The target is the arginine repressor from Francisellaceae.

Target sequence: MSNQDIEYDLQQLILSKEFSSQNDMCNILYQLGYKVSQSKVNRLLKKVGAIKVKNSKGILVYKIPNEPAPPMITDNIGSLITSIKANEVMVTIETAPGSAQLIARVLDYNKKSFEIIGIVAGDDTLFISPSSIKNINKLQKNIENFLLSK

Starting nanobody, numbered sequentially along the chain: EVKLVESGGGLVQPGGSLRLSCAASGRTDNIYFIGWYRQTPGKQRDLVAGIFSNGRTKYGDSVKGRFTISRDNTKNTVYLQMNSLKPEDTAVYYCAAILLGDGPGQVSVYWGQGTQVTVSS

The two are predicted to dock like this:
């Protein structure tokens, strides 16, 4: 299961910092408990779609294209949500037609404050898999506060 | 900046238990990963156990099943419950926090001062 976890962590590193060196990414991944070579990191970068582009200072840095846009202050993303419910194992969100993938991207972009393993989105429904079912109601409330608060 | 203060180390007999605490203060909202590393003389610091901001945990192979990491977000404190201790667990244990989004171009790593754990009869 570590390939999904390391891909997620690599994405978060690239989204939060501008890395010009694969060795620096390897060092951080080692500190996170991964034992990976630079060649493995290179393959992971290709798998997550990372590319080198010049930043505003002319330095080649790693970026992942098509990053989700942050919510705009004029966008009321909560208005697209028709329900948020949980059973014993997952949280389910129903949305306006065509909106589930947008909600999923917003949650995925802001994942570091949530205990989520994965999100699957259809057209008007998304399922959220928690890292632990012990706190499913807390996860539901955190998602509600994030998506529905003003 | 994050300040980390460890406590709970000491001398214990084989088979015993200890609970380490790591209290974090400062800019704790940017912590991506916080955990425990240990170092024996002549070796590098290896991850013992850690917890991500999203609740995922990681454990070193030699401690899996014996150690449990947990977090109290209201106190900004991470705990390491160490059970079934062996002489091989003797080391200085360091708390460390890895922060993302703390500034352009850098990942920030903050270390505690370390606490000695000694397991001997």
């Amino acid at each position: 299961m570590s390939n999904q976890d390391i891909e997620y962590d690599l994405q978060q590193l690239i989204l939060s910092k501008e890395f010009s060196s694969q060795n620096d990414m390897c060092n951080i991944l080692y500190q996170l408990g991964y034992k990976v070579s630079q060649s493995k990191v290179n393959r992971l970068l290709k798998k997550v779609g990372a590319i080198k582009v010049k930043n505003s200072k002319g330095i080649l840095v790693y970026k992942i294209p098509n990053e989700p846009a942050p919510p705009m202050i004029t966008d009321n993303i909560g208005s697209l949500i028709t329900s948020i419910k949980a059973n014993e194992v997952m949280v389910t969100i129903e949305t306006a037609p065509g909106s589930a993938q947008l909600i999923a991207r917003v949650l995925d972009y802001n994942k570091k404050s949530f205990e989520i393993i994965g999100i699957v989105a259809g057209d008007d429904t998304l399922f959220i898999s928690p890292s632990s079912i012990k706190n499913i109601n807390k996860l539901q409330k955190n998602i509600e506060n994030f998506l529905l608060s003003k | 900046e994050v300040k980390l203060v460890e406590s709970g180390g000491g001398l214990v007999q084989p088979g015993g238990s200890l609970r380490l605490s790591c209290a974090a203060s400062g800019r704790t909202d940017n912590i991506y990963f916080i955990g425990w590393y240990r170092q024996t003389p002549g070796k590098q610091r290896d991850l013992v156990a850690g917890i991500f901001s999203n609740g995922r945990t990681k454990y070193g192979d030699s401690v899996k099943g014996r150690f449990t990491i947990s977090r109290d977000n209201t106190k900004n404190t991470v705990y390491l419950q160490m059970n079934s201790l062996k002489p091989e667990d003797t080391a200085v244990y360091y708390c460390a926090a890895i922060l993302l989004g703390d500034g352009p171009g850098q990942v920030s790593v903050y270390w505690g001062q370390g606490t000695q754990v000694t397991v001997s009869s």

All structures and outcomes described here are computed predictions, and none comes from a binding measurement.

The first variant makes two changes to the nanobody, N54→D in CDR2 and G103→Y in CDR3, where the original residues only graze target Y8 and K17, respectively. It ranks level with the starting design, which remains the baseline. D54 still only brushes Y8 and Y103 finds no stable partner, so both positions appear peripheral in this pose.

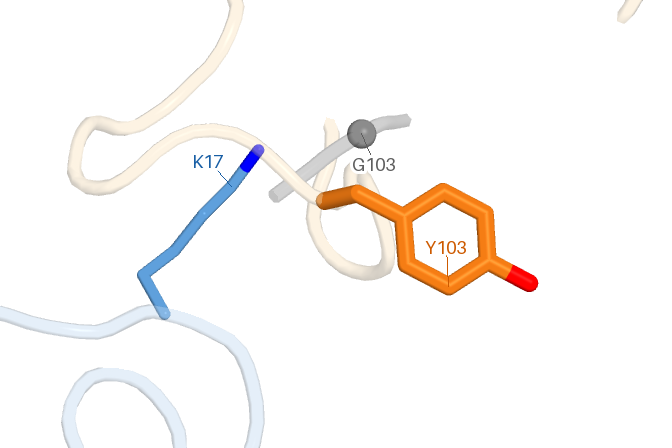
G103→Y near target K17, with the old side chain in gray, the new one in orange and the target in blue. These views use one predicted model apiece and draw its polar contacts as dashes; the discussion ignores those that don't recur across predictions.

K58→G removes a CDR2 side chain that lies against target L32, G33 and Y34. Predicted binding is weaker, and the change is dropped. G58 has only a marginal contact with target M1, and binder Y32 also leaves target L32. Glycine probably lacks the reach to cover the surface that lysine spans.

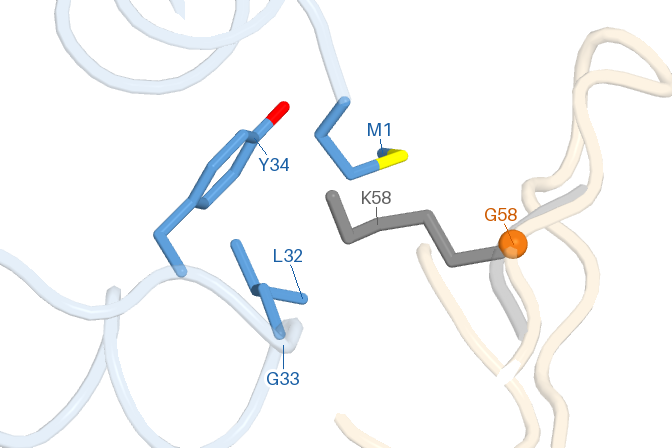
K58→G with target M1, L32, G33 and Y34.

Two CDR3 changes come next, G101→H and V107→Y. G101 sits at the fringe of target S16 and K17, while V107 rests on target K17, F19 and I28. The variant ranks higher and becomes the baseline. In a shifted pose, Y107 lies along target D24 and I28 and hydrogen-bonds to N27, whereas H101 only skims K17. Binder K58 gains a salt bridge to target D9, binder Y37 gains a hydrogen bond to target Q31, and binder Y32 trades target D9, Q12 and L32 for L13. A large ring with a polar tip plausibly suits the mixed helical surface around I28, although this variant alone cannot separate the two changes.

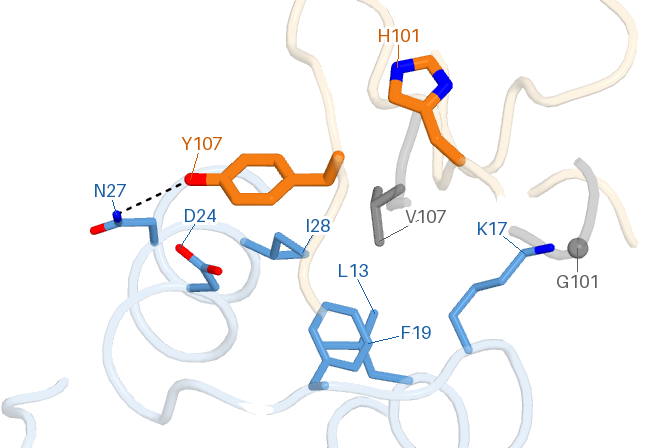
V107→Y and G101→H with target K17, F19, D24, N27 and I28.

In CDR1, Y32→K replaces the ring that now contacts target L13. The change is expected to reduce affinity, so Y32 stays. K32 makes no lasting contact, and binder Y37 loses a hydrogen bond to target Q31. A flexible, charged side chain is probably a poor substitute for an aromatic face against leucine.

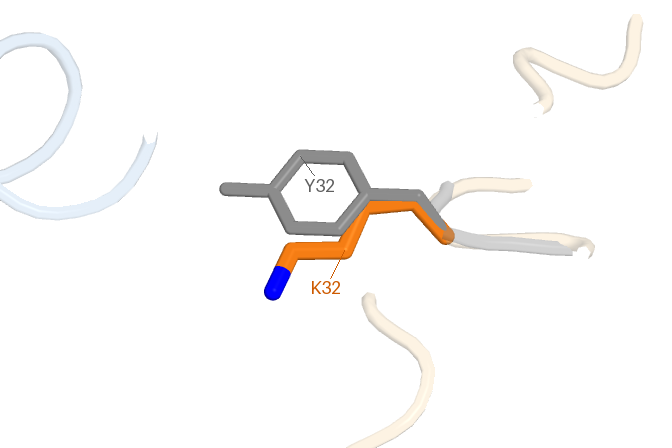
Y32→K, with the old binder laid onto the new pose and no target residue close enough to draw.

R56→G strips a CDR2 arginine that leans on target Y8 and forms a salt bridge with D9. Predicted binding is essentially unchanged, and the baseline keeps R56. Both contacts disappear with the side chain. They may be dispensable because binder K58 also pairs with target D9, and because exposed salt bridges often contribute little.

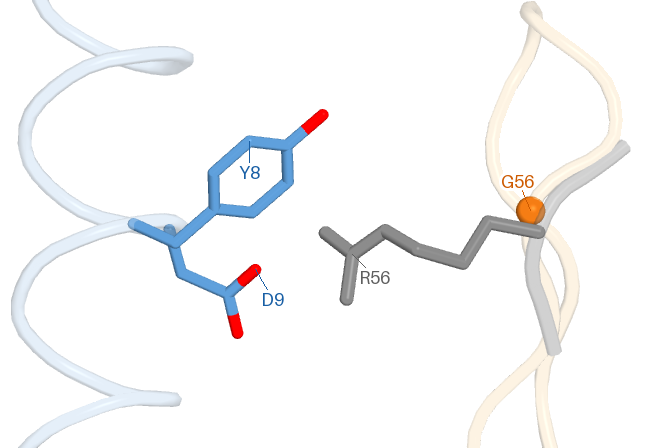
R56→G with target Y8 and D9.

P104→V alters a CDR3 residue that touches I59 and V61 in a target strand. This change is expected to enhance affinity and is carried forward. V104 keeps both contacts and adds target loop residues E18 and F19. The likely advantage is that valine remains compact and hydrophobic while freeing the backbone from the proline ring, letting CDR3 settle against both strand and loop.

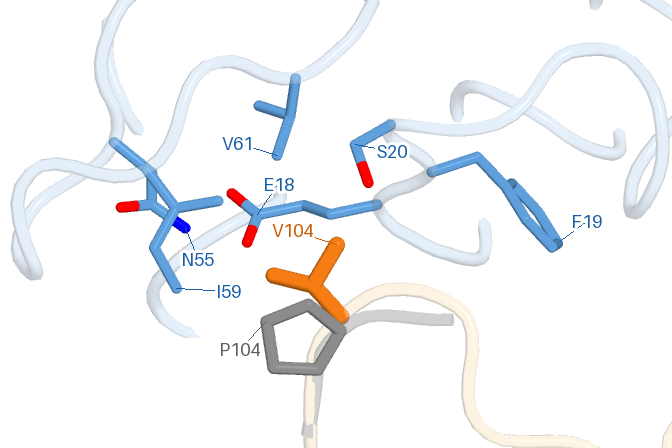
P104→V with target E18, F19, I59 and V61, the old binder laid onto the new pose.

D29→T changes a CDR1 residue that has no consistent contact with the target. The ranking hardly moves, and the change is not kept. T29 is equally unengaged, which suggests that the charge at this position matters little to the interface.

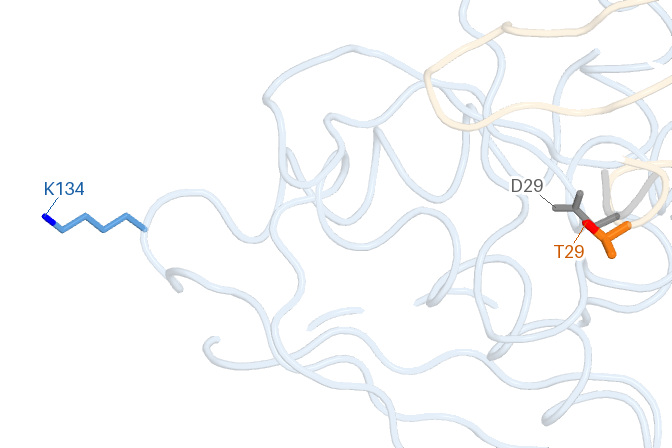
D29→T with target K134.

One variant combines F52→E and R56→K in CDR2 with G105→K in CDR3. In the baseline, F52 covers target L32, R56 engages target Y8 and D9, and G105 shares a backbone-to-backbone hydrogen bond with target E18. The combination ranks lower and is set aside. K56 preserves the arginine's contacts, but E52 gives up L32 and places a negative charge near target D9. K105 loses the bond to E18, and binder V104 slips off target E18 and F19, although binder Q106 picks up contacts there. Charge repulsion and a disturbed CDR3 loop are both plausible causes, and neither is isolated.

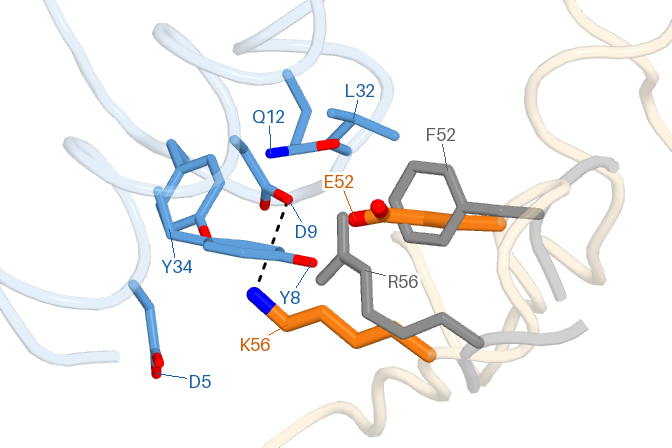
R56→K and F52→E with target Y8, D9 and L32 among the surrounding residues.

Y107→V restores the starting residue where tyrosine lies against target D24 and I28. Predicted binding is far weaker, and Y107 is retained. V107 touches target K17 and I28 but not D24, and the pose shifts. Binder Y32 returns to its starting contacts, and the salt bridges from binder K58 to target D9 and from binder D46 to target K35 are lost. This single change isolates the importance of Y107, which appears to hold the whole nanobody in a more favorable orientation.

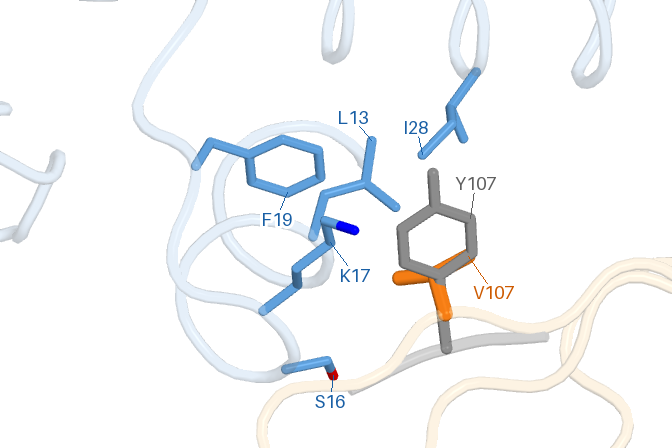
Y107→V with target K17, F19 and I28, the old binder laid onto the new pose.

H101→G and D102→T alter neighboring CDR3 positions. H101 hydrogen-bonds to target K17 through its backbone, and D102 only brushes that lysine. The pair is expected neither to help nor to hurt, leaving the baseline as it is. G101 makes the same backbone bond and T102 stays marginal. The histidine side chain therefore seems to have added little when it arrived with Y107.

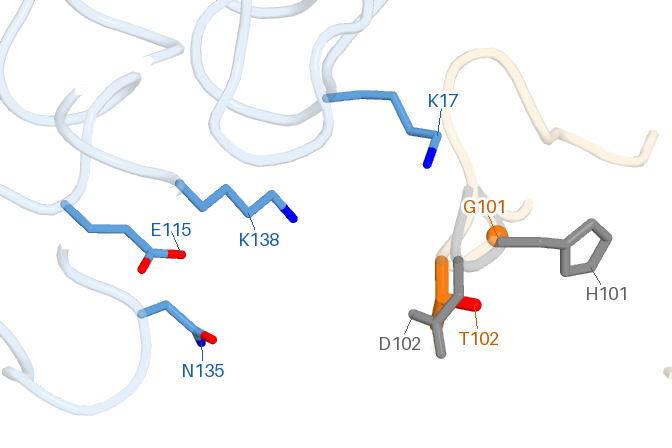
H101→G and D102→T with target K17, E115, N135 and K138.

K58→Y puts an aromatic ring in place of the CDR2 lysine, which now touches target M1, forms a salt bridge with D9 and hydrogen-bonds to Y34. The change is expected to hurt and is not adopted. Y58 retains only the M1 contact. Since glycine and tyrosine both fall short here, the position seems to need lysine's flexible reach and charged tip more than bulk.

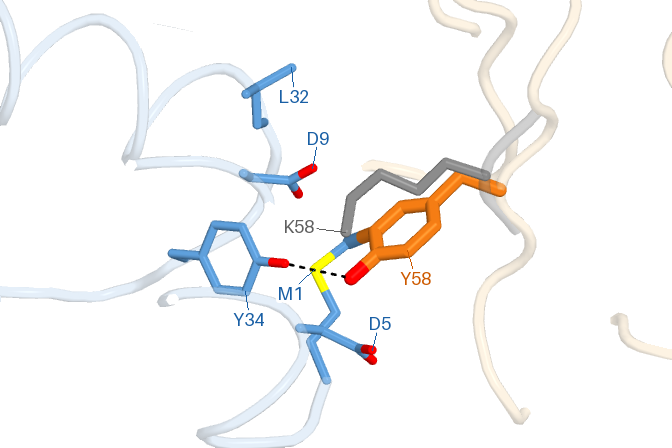
K58→Y with target M1, D5, D9, L32 and Y34.

H101→K places a positive charge at the CDR3 position whose backbone bonds to target K17. The variant ranks about the same, so H101 remains. The bond persists with K101, and binder L100 gains a contact with target S16. An interaction made by the main chain would explain why histidine, glycine and lysine are all tolerated.

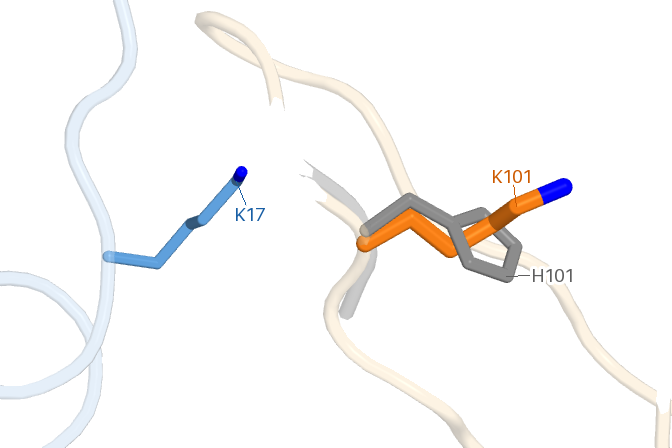
H101→K with target K17.

L100→F, H101→Y and Q106→D together change three CDR3 residues around target K17. L100 rests against it, H101 bonds to it through the backbone, and Q106 scarcely reaches it. Predicted binding is stronger, and all three changes enter the baseline. F100 contacts target L13, F19 and I28 as well as K17, while Y101 and D106 behave like their predecessors. The larger ring filling a hydrophobic patch is the most likely explanation, though the three changes are not tested separately.

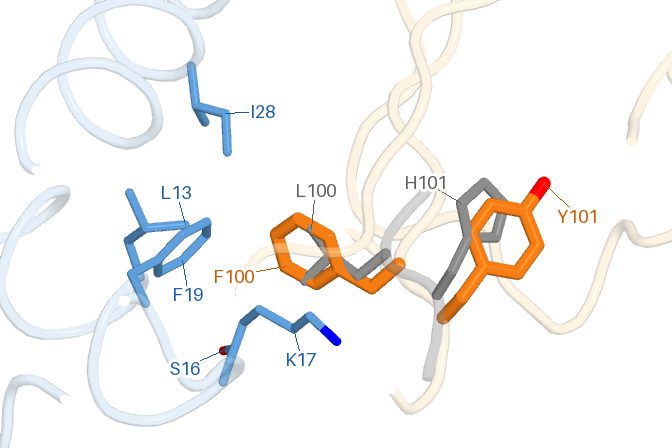
L100→F and H101→Y with target L13, S16, K17, F19 and I28.

F33→Y adds a hydroxyl to the CDR1 ring that sits on target L32, and G105→A adds a methyl to the CDR3 residue that pairs with the backbone of target E18. The variant ranks far lower and is discarded. Y33 still meets L32, but A105 loses the backbone bond. The pose shifts, and framework residues Y37 and Q44 lose hydrogen bonds to target Q31 and Y30, respectively. Both alanine and lysine at 105 coincide with loss of the E18 bond, suggesting that this close approach needs glycine, but a cost from the Y33 hydroxyl cannot be excluded.

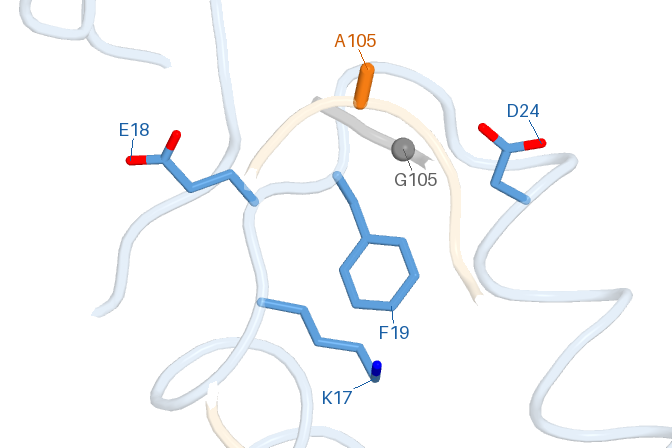
G105→A with target K17, E18, F19 and D24.

Another variant joins R56→K in CDR2 with F100→Q and V109→H in CDR3. R56 contacts target Y8 and D9, F100 covers target L13, K17, F19 and I28, and V109 lies just within reach of target Q31. These changes are expected to reduce affinity sharply, and none is kept. The pose moves, leaving K56 with only glancing contacts to target N3 and Q4. H109 gains a hydrogen bond to Q31, while Q100 makes only a backbone hydrogen bond to target S16. Given that R56 could be removed earlier at no evident cost, polar glutamine leaving the hydrophobic patch is the likeliest cause, although the other changes may contribute.

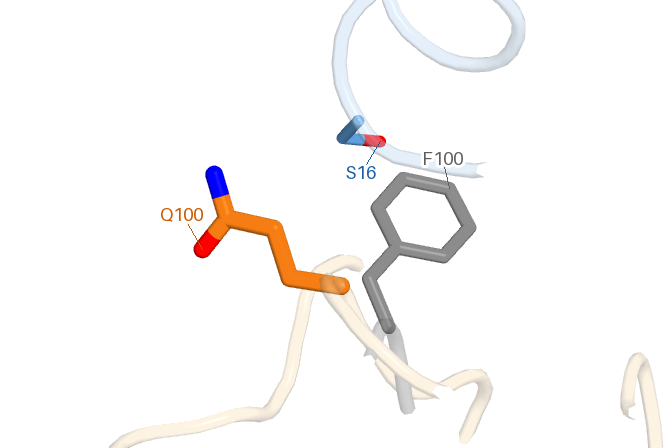
F100→Q with target S16, the old binder laid onto the new pose.

F100→L, Y101→G and Y107→V return three CDR3 positions to their starting residues. F100 occupies the patch around target L13 and F19, the Y101 backbone bonds to target K17, and Y107 lies on target D24 and I28. Predicted binding is much weaker, and the baseline stands. L100 touches only target S16, G101 has no stable contact, and V107 sits against target L13, K17 and I28. The loss agrees with the effect of Y107→V alone, so the share due to the other two changes is uncertain.

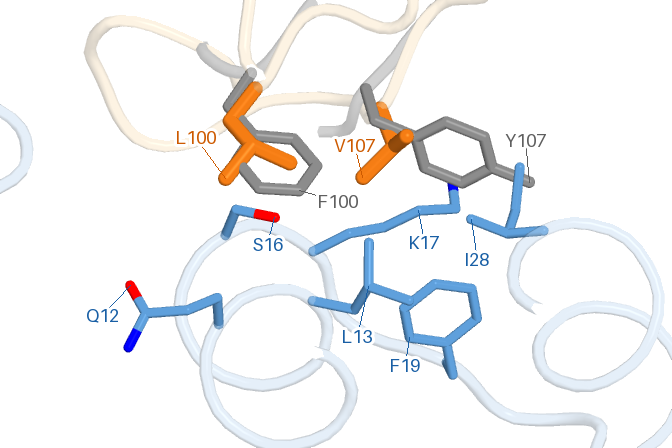
F100→L and Y107→V with target L13, S16, K17, F19 and I28, the old binder laid onto the new pose.

The best design overall carries L100→F, G101→Y, P104→V, Q106→D and V107→Y, all in CDR3. It ranks far higher than the start, and its interface is predicted with confidence.

Final sequence: EVKLVESGGGLVQPGGSLRLSCAASGRTDNIYFIGWYRQTPGKQRDLVAGIFSNGRTKYGDSVKGRFTISRDNTKNTVYLQMNSLKPEDTAVYYCAAILFYDGVGDYSVYWGQGTQVTVSS

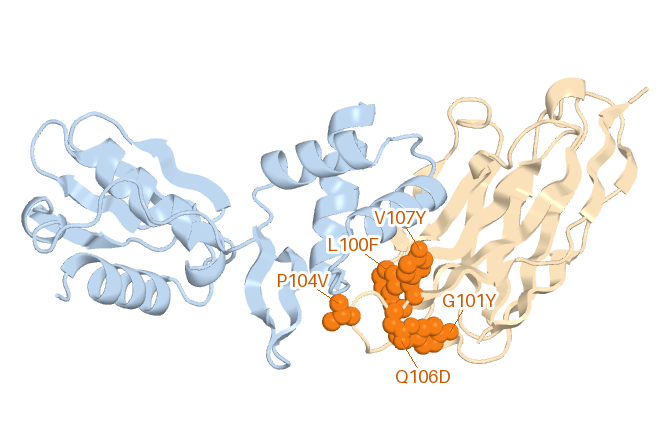
The final complex, with the target in pale blue, the binder in pale orange and side chains that differ from the start as orange spheres.

Against this target, the predictions favor a CDR3 that combines hydrophobic packing with backbone hydrogen bonds. The clearest preferences are tyrosine at binder 107, against target D24 and I28, and valine at 104, against target E18, F19, I59 and V61. Phenylalanine at 100, over target L13, F19 and I28, and glycine at 105, beside the target E18 backbone, also appear favored, though that evidence comes from combined changes. Outside CDR3, the preferred residues are an aromatic Y32 on target L13 and a long, positive K58 reaching target D9 and Y34. Binder F33, L47 and F52 surround target L32, while framework Y37, Q44 and D46 make polar contacts with target Q31, Y30 and K35.

Binder positions 29, 54, 101 and 102 tolerate the substitutions in the variants that rank level, as does 56. The predictions argue against valine at 107, lysine at 32, and glycine or tyrosine at 58. More tentatively, they disfavor a polar residue at 100, a side chain at 105, and an acidic residue at 52, close to target D9.